MraZ is a transcriptional regulator, here from Alphaproteobacteria. The site in question lies mostly on helices toward the end of its chain, where hydrophobic side chains sit among charged ones.

Target sequence: MFVSTYEGAIDAKGRVSIPAPFRAALGGSSRVFVWQAPDGSGALEGGGEELMELYRETLAELPLQSPIREAIVTCIIAASAELKIDDTGRVKLPEDLCEAGELSGKIKFSGQMDSFRIWNPERFSLHQMRMRSIVTAPETLDAFASAYNRVRQRRMAAGRGGEGS

The starting design is a helical minibinder of 73 residues: SKRSRRRNEHIAQVLTEATVFWLRSTGSEEAALEELKKLASEARKLLKDNPEALEFIEKQEKETKAIVEELAQ

A model of the two together, with the target as the first chain:
Amino acid sequence: MFVSTYEGAIDAKGRVSIPAPFRAALGGSSRVFVWQAPDGSGALEGGGEELMELYRETLAELPLQSPIREAIVTCIIAASAELKIDDTGRVKLPEDLCEAGELSGKIKFSGQMDSFRIWNPERFSLHQMRMRSIVTAPETLDAFASAYNRVRQRRMAAGRGGEGS
Amino acid sequence: SKRSRRRNEHIAQVLTEATVFWLRSTGSEEAALEELKKLASEARKLLKDNPEALEFIEKQEKETKAIVEELAQ
Repeated sequence: MFVSTYEGAIDAKGRVSIPAPFRAALGGSSRVFVWQAPDGSGALEGGGEELMELYRETLAELPLQSPIREAIVTCIIAASAELKIDDTGRVKLPEDLCEAGELSGKIKFSGQMDSFRIWNPERFSLHQMRMRSIVTAPETLDAFASAYNRVRQRRMAAGRGGEGS
Repeated sequence: SKRSRRRNEHIAQVLTEATVFWLRSTGSEEAALEELKKLASEARKLLKDNPEALEFIEKQEKETKAIVEELAQ
């Protein structure tokens, strides 16, 4: 699971060090996939082989001729760069991804639970402002609390059902 | 420039999308405009050394205020 924010840097050759906790979340695999985040935030997004397999399974739930399926394949699957993490924990980002993410000098890594993001620091700060505004809105807090309670009820029912059997 | 245009898009995203979200979430023009003021202030602090960005923030704040007032009617 990818959590927390880490500071990093990208060198002139496009190399970045993946934070040690994120390398641990990859299960020690040397394979990482990176693409441009599709949400317009300006981040790059990255994940391991397990995430890519989950995406494959998810896409299989869509009709073969679906425009939605084709859009996801084009924007995420086909656009992904498969990179190797070297012995020092670094990857070389392709120039087109560095340009798309506006990555030079200082950068930020943010955990996204099943994936992580790589950010230009200014874009990250702007994204944080937007997200903090949204998360503090009353409807968001109520929606999260409601979802939290549904999960707790589901877990209690599953535990009681397992024990009562 | 291309870099300035991209930054302006991110600024607009912050000011407009979050403010409209607050309007829809609260149903209150006053709450949304108060949040917009907060966001614009934070953006000015972040970008204090960039006069072109500060000019855009001012323009975008006015445009977002007009959008909120129109949607609240």

The binder's first two helices face the target. Each mutant is compared with the incumbent, the best design so far, and its changes carry forward only if it takes over that role. All structures and effects described here come from computation, with nothing measured at the bench.

What does E35A do? Binder E35, on helix 2, forms a hydrogen bond with target S133.

Result: Predicted binding is greatly reduced, and the starting design stays. A35 makes no lasting contact, and the hydrogen bond from binder S25 to the backbone of target E139 also disappears. Alanine has no polar group to offer S133, and losing that link may unsettle the nearby interface.

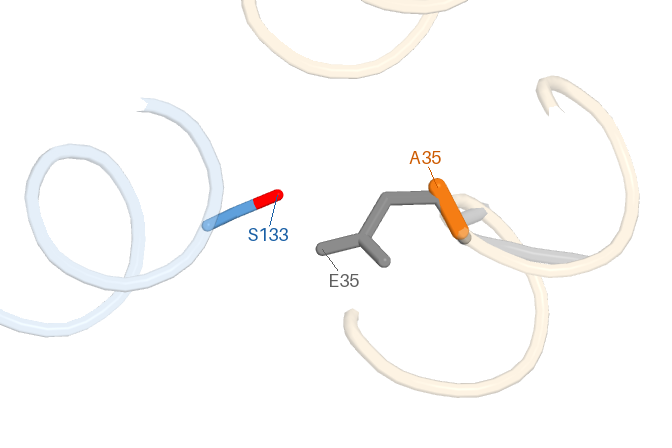
E35A beside target S133, with the old side chain gray, the new one orange and the target blue. Only one of the repeated predictions is pictured each time, with dashes for its possible hydrogen bonds; the text counts only contacts that most of the models share.

How do Q13R and F21Y fare together? Both are on helix 1, where Q13 rests against target R130 and F21 against target I134 and A137.

Result: Predicted binding is improved, and this mutant becomes the incumbent. R13 hydrogen-bonds to the backbone of target D39 and touches G40, while staying near the like-charged R130. Y21 keeps the ring's contacts and adds a hydrogen bond to target T140. Either new bond could explain the gain.

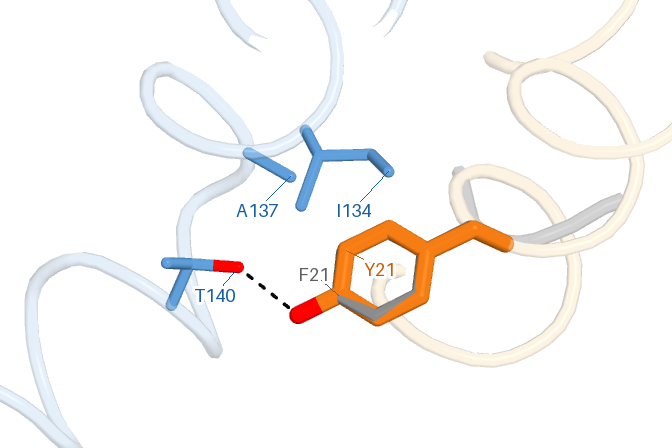
F21Y with target I134, A137 and T140.

What about R13E with L47Q? Binder R13 reaches target D39, G40 and R130, while L47, on helix 2, lies against target E122.

Result: The pair is expected to reduce affinity and is dropped. E13 forms a salt bridge with R130, and Q47 a hydrogen bond with E122, but the contacts with the D39–G40 loop are gone. That loop may matter more than matching R130's charge, or position 47 may prefer a hydrophobic residue.

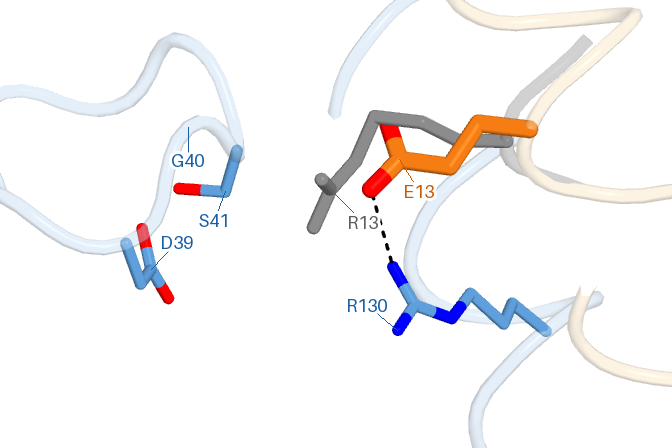
R13E with target D39, G40, S41 and R130.

What follows from Y21T and E42I? Binder Y21 touches target I134 and A137 and bonds to T140; E42, on helix 2, leans on target M129.

Result: Predicted binding is sharply reduced. The mutant cannot be placed reliably on the target, so its contacts are unknown. Threonine is probably too short to replace the ring, though E42I may share the blame.

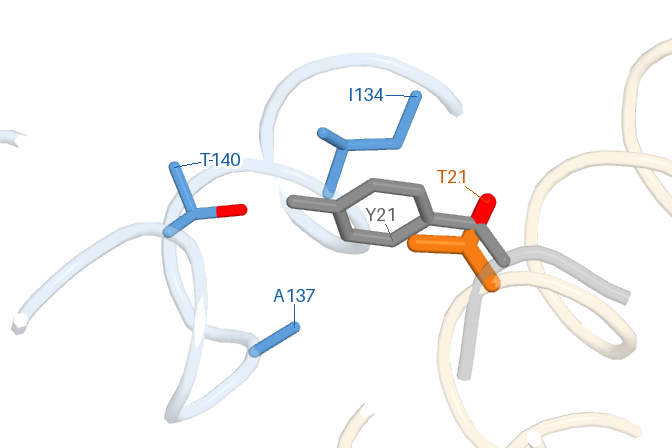
Y21T with target I134, A137 and T140.

How does V14F affect the interface? Binder V14, in the middle of helix 1, sits against target L126 and M129.

Result: This change is expected to reduce affinity greatly, and no dependable binding arrangement emerges. Both side chains are hydrophobic, so size is the likely problem: a phenyl ring may not fit where valine does.

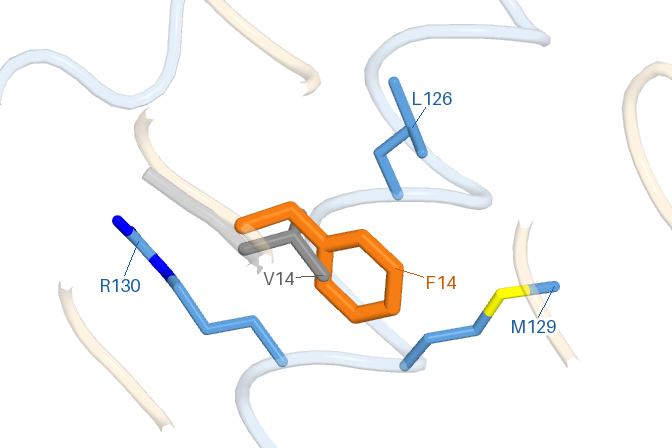
V14F with target L126, M129 and R130.

What happens with H10F and W22R, both on helix 1? H10 touches and hydrogen-bonds to target R123. W22 bonds to the side chain and backbone of target S133 and lies against A137 and P138.

Result: Predicted binding is much reduced, with the binder's position left uncertain. Flexible, charged arginine seems a poor substitute for tryptophan's broad ring, but its effect cannot be separated from that of H10F.

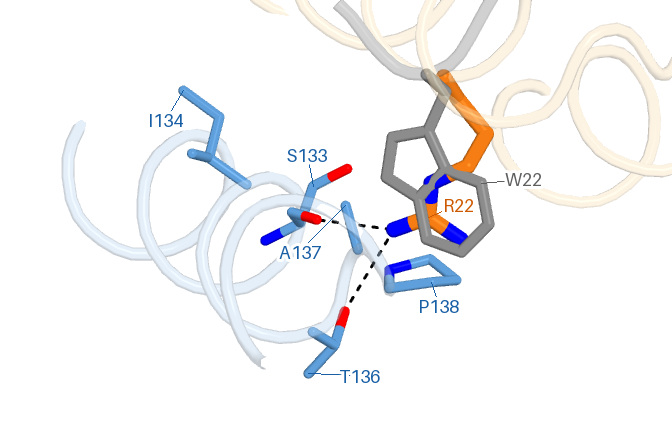
W22R with target S133, I134, T136, A137 and P138.

Where do R7N and E35R lead? Binder R7, early in helix 1, contacts target E122, and binder E35 bonds to target S133.

Result: Together they are expected to reduce affinity substantially. N7 only grazes target E102 and E122, R35 only brushes S133 and T136, and binder R13 loses its bond to target D39. As with E35A, the missing bond to S133 is a plausible cause.

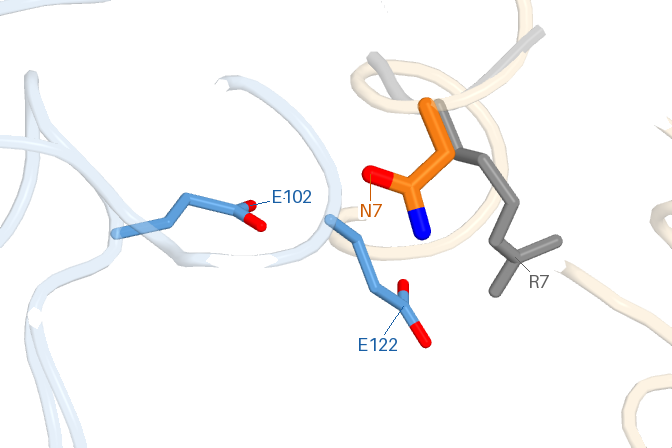
R7N with target E102 and E122.

What does Y21N do alone? The binder's tyrosine covers target I134 and A137 and hydrogen-bonds to T140.

Result: Predicted binding is greatly reduced, and the complex has no trustworthy geometry. This single change shows that position 21 matters. Asparagine can form hydrogen bonds too, but presumably lacks the reach and nonpolar surface this patch needs.

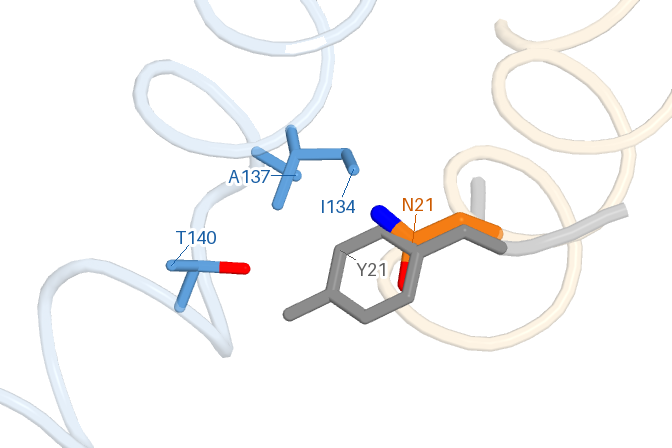
Y21N with target I134, A137 and T140.

How does helix 2 take E35Y and L39V? Both original residues meet target S133, E35 through a hydrogen bond and L39 through packing.

Result: The mutant is expected to have far lower affinity, and it finds no convincing placement. Another loss of E35 fits the earlier pattern, although the shorter side chain at 39 could contribute.

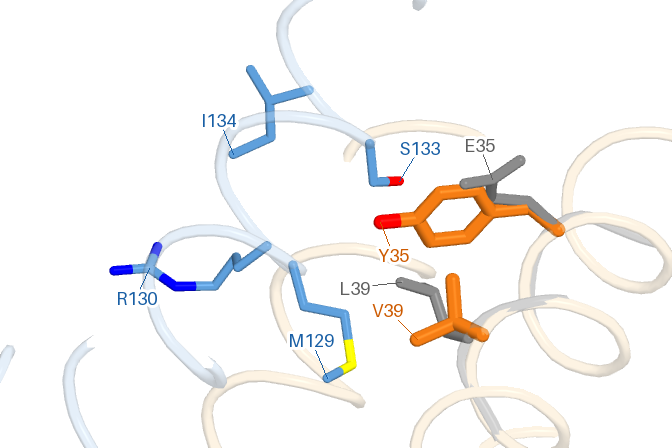
E35Y and L39V laid onto the earlier design's pose, with target M129, R130, S133 and I134.

What is the effect of L47F? Binder L47, late in helix 2, touches target E122.

Result: The change is expected to enhance affinity and joins Q13R and F21Y in the incumbent. F47 keeps E122 and also reaches target L126. The larger ring probably buries more hydrophobic surface, outweighing the contacts lost between binder L39 and target S133 and between binder L46 and target M129.

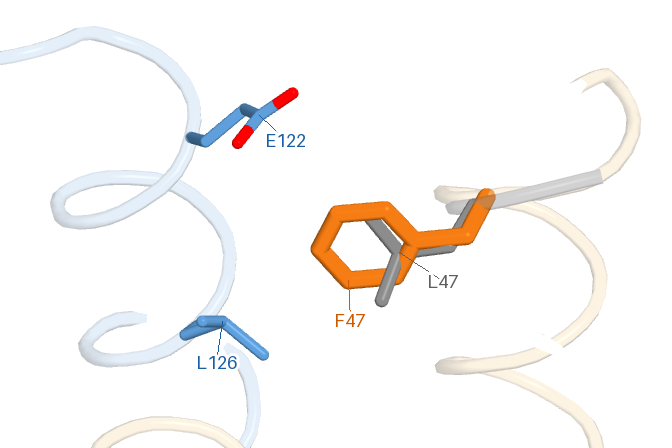
L47F with target E122 and L126.

What comes of A18P with E63A? A18, on helix 1, has only marginal contact with target R130 and S133. E63, on helix 3, has no regular partner on the target.

Result: Predicted binding is improved, and both changes enter the incumbent. P18 nestles against R130 and S133, binder Y21 gains a bond to the backbone of target T140, and A63 stays out of the interface. Proline usually strains a helix, but here its ring may fill a gap. The contacts point to A18P, though neither change is tested alone.

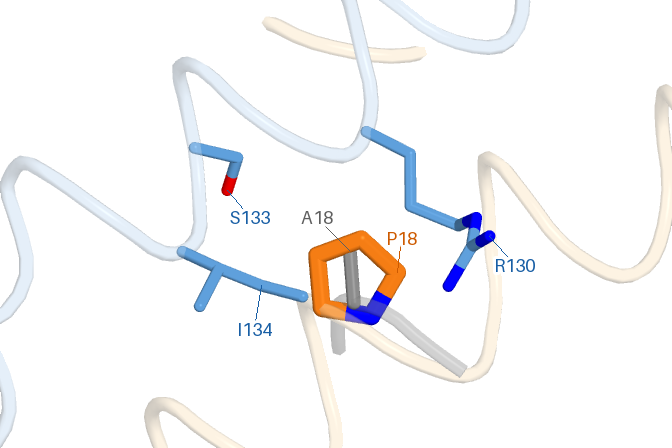
A18P with target R130, S133 and I134.

How does E70K fare? Binder E70 sits on helix 3 and makes no persistent contact with MraZ.

Result: Predicted binding is essentially unchanged, so the incumbent stays. K70 finds no partner either, which probably explains why reversing the charge matters so little.

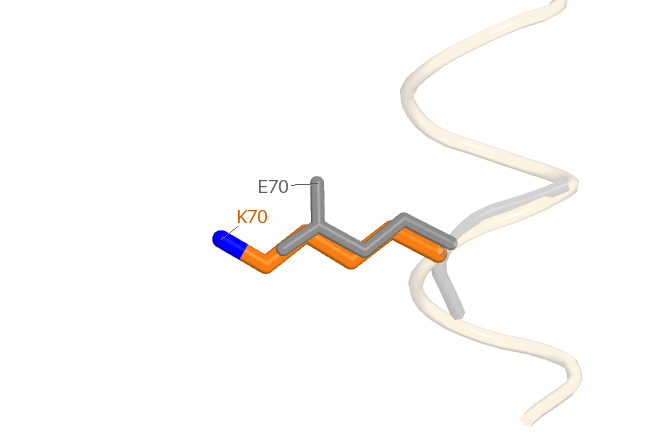
E70K, with no target residue close enough to draw.

What do L46V and F47H do to the helix 2 contacts? Binder L46 meets target S125, L126 and M129, while F47 meets target E122 and L126.

Result: They are expected to reduce affinity sharply. V46 touches E122, S125 and L126 but not M129, and H47 hardly reaches E122 or L126. A shorter side chain beside a more polar one likely leaves this hydrophobic patch poorly covered.

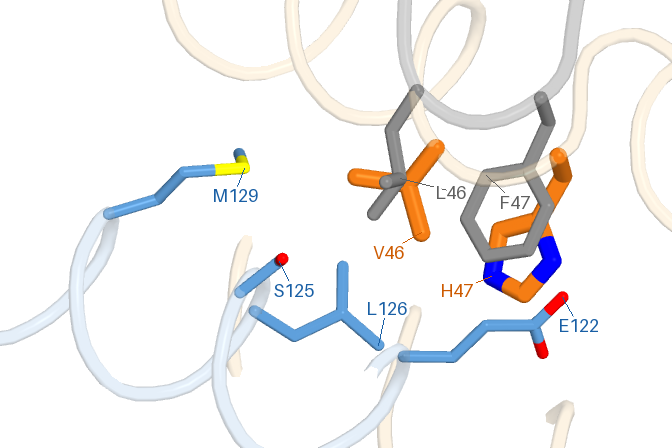
L46V and F47H with target E122, S125, L126 and M129.

What about H10L? In the incumbent, H10 rests on target R123.

Result: There is no appreciable change in predicted binding, and H10 stays. L10 keeps the R123 contact and adds target S41, suggesting that leucine packs about as well here as histidine.

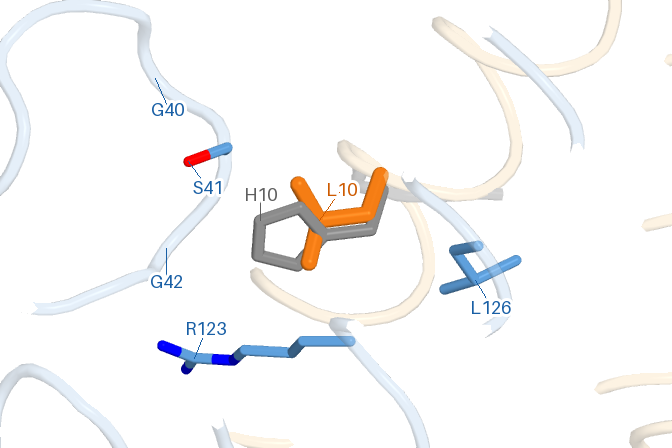
H10L with target G40, S41, G42, R123 and L126.

And if H10L comes with R3K? Binder H10 touches target R123, while R3, at the start of helix 1, lies against target E102 and forms a salt bridge with it.

Result: Predicted binding is again about the same, and neither change is kept. K3 touches E102 without the salt bridge, and L10 contacts target R123 and L126. That bridge, at the edge of the interface, appears to contribute little.

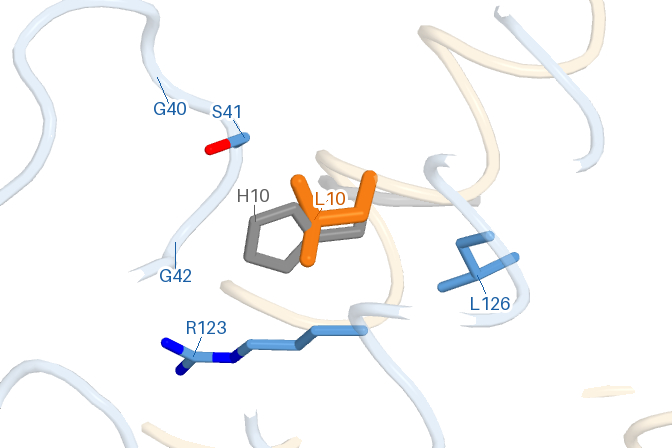
H10L in the double mutant, with target G40, S41, G42, R123 and L126.

How do R3S and Y21G play out? Binder R3 pairs with target E102, and Y21 engages target I134, A137 and T140.

Result: Predicted binding is reduced. S3 hydrogen-bonds to E102, but G21 holds no stable contact, and binder S25 loses its bond to the backbone of target E139. Given Y21N, removal of the ring is the likelier cause, though the contacts do not explain why this mutant suffers less.

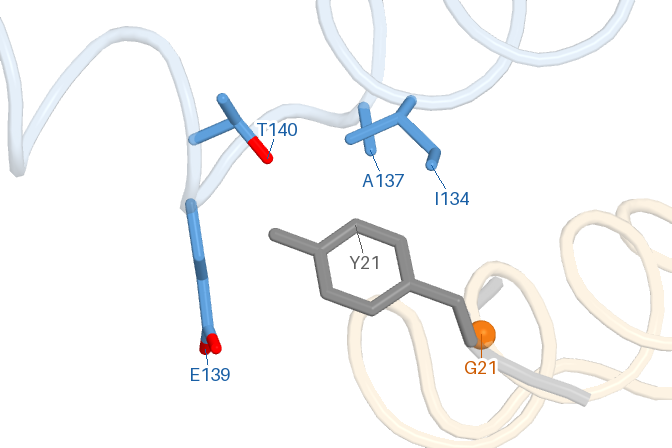
Y21G with target I134, A137, E139 and T140.

What happens with R7H and S25T? Binder R7 now only skims target E122, while S25, near the end of helix 1, bonds to the backbone of target E139.

Result: These changes are expected to reduce affinity. H7 makes faint contact with target E102, N120 and E122. T25 touches E139 without the hydrogen bond, and binder Y21 loses its bond to the backbone of target T140. Threonine's extra methyl group may disturb the local fit.

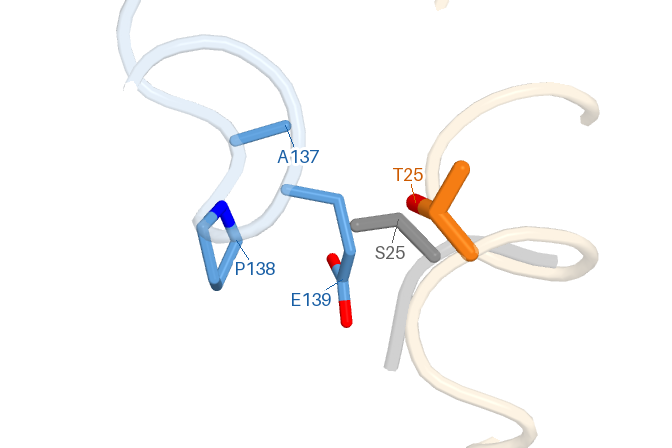
S25T with target A137, P138 and E139.

What do E17Q and E35L bring? E17, on helix 1, forms a salt bridge with target R130, and binder E35 bonds to target S133.

Result: Predicted binding is greatly reduced, with no reliable model of the complex, and the incumbent stands. Losing E35 may be enough to explain this, so the value of the E17 salt bridge remains open.

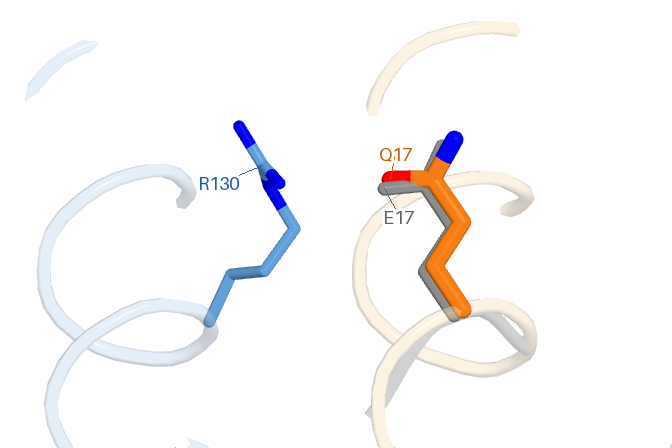
E17Q laid onto the earlier design's pose, with target R130.

The best design overall carries Q13R, A18P, F21Y, L47F and E63A, and its predicted binding is greatly improved over the start.

Final sequence: SKRSRRRNEHIARVLTEPTVYWLRSTGSEEAALEELKKLASEARKLFKDNPEALEFIEKQEKATKAIVEELAQ

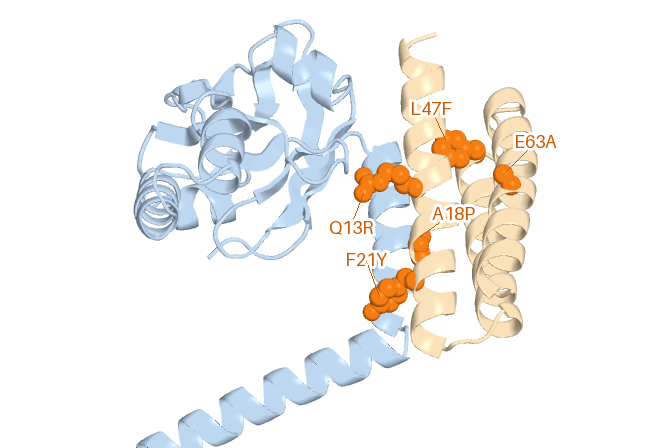
The final complex, with the target pale blue, the binder pale orange and side chains that differ from the start as orange spheres.

What does MraZ want from a binder? Along target S133 to T140, the predictions favor aromatic residues that both pack and hydrogen-bond, namely binder Y21 and W22, supported by serine at 25 and glutamate at 35. Every mutant that replaces Y21 or E35 fares worse, and single changes confirm that both matter in the models.

Around target L126 and M129, the predictions favor hydrophobic side chains of matched size: a compact valine at binder position 14, leucine at 46 and the larger phenylalanine at 47. Near target R130, the favored binder has R13 reaching the D39–G40 backbone, E17 supplying the opposite charge and P18 fitting closely, although none of these three is tested in isolation.

Binder positions 3, 10 and 70 tolerate some variation. The things to avoid are bulk at 14, a small side chain at 21 and the loss of glutamate at 35, along with, on the evidence of paired changes, arginine at 22 and smaller or more polar residues at 46 and 47.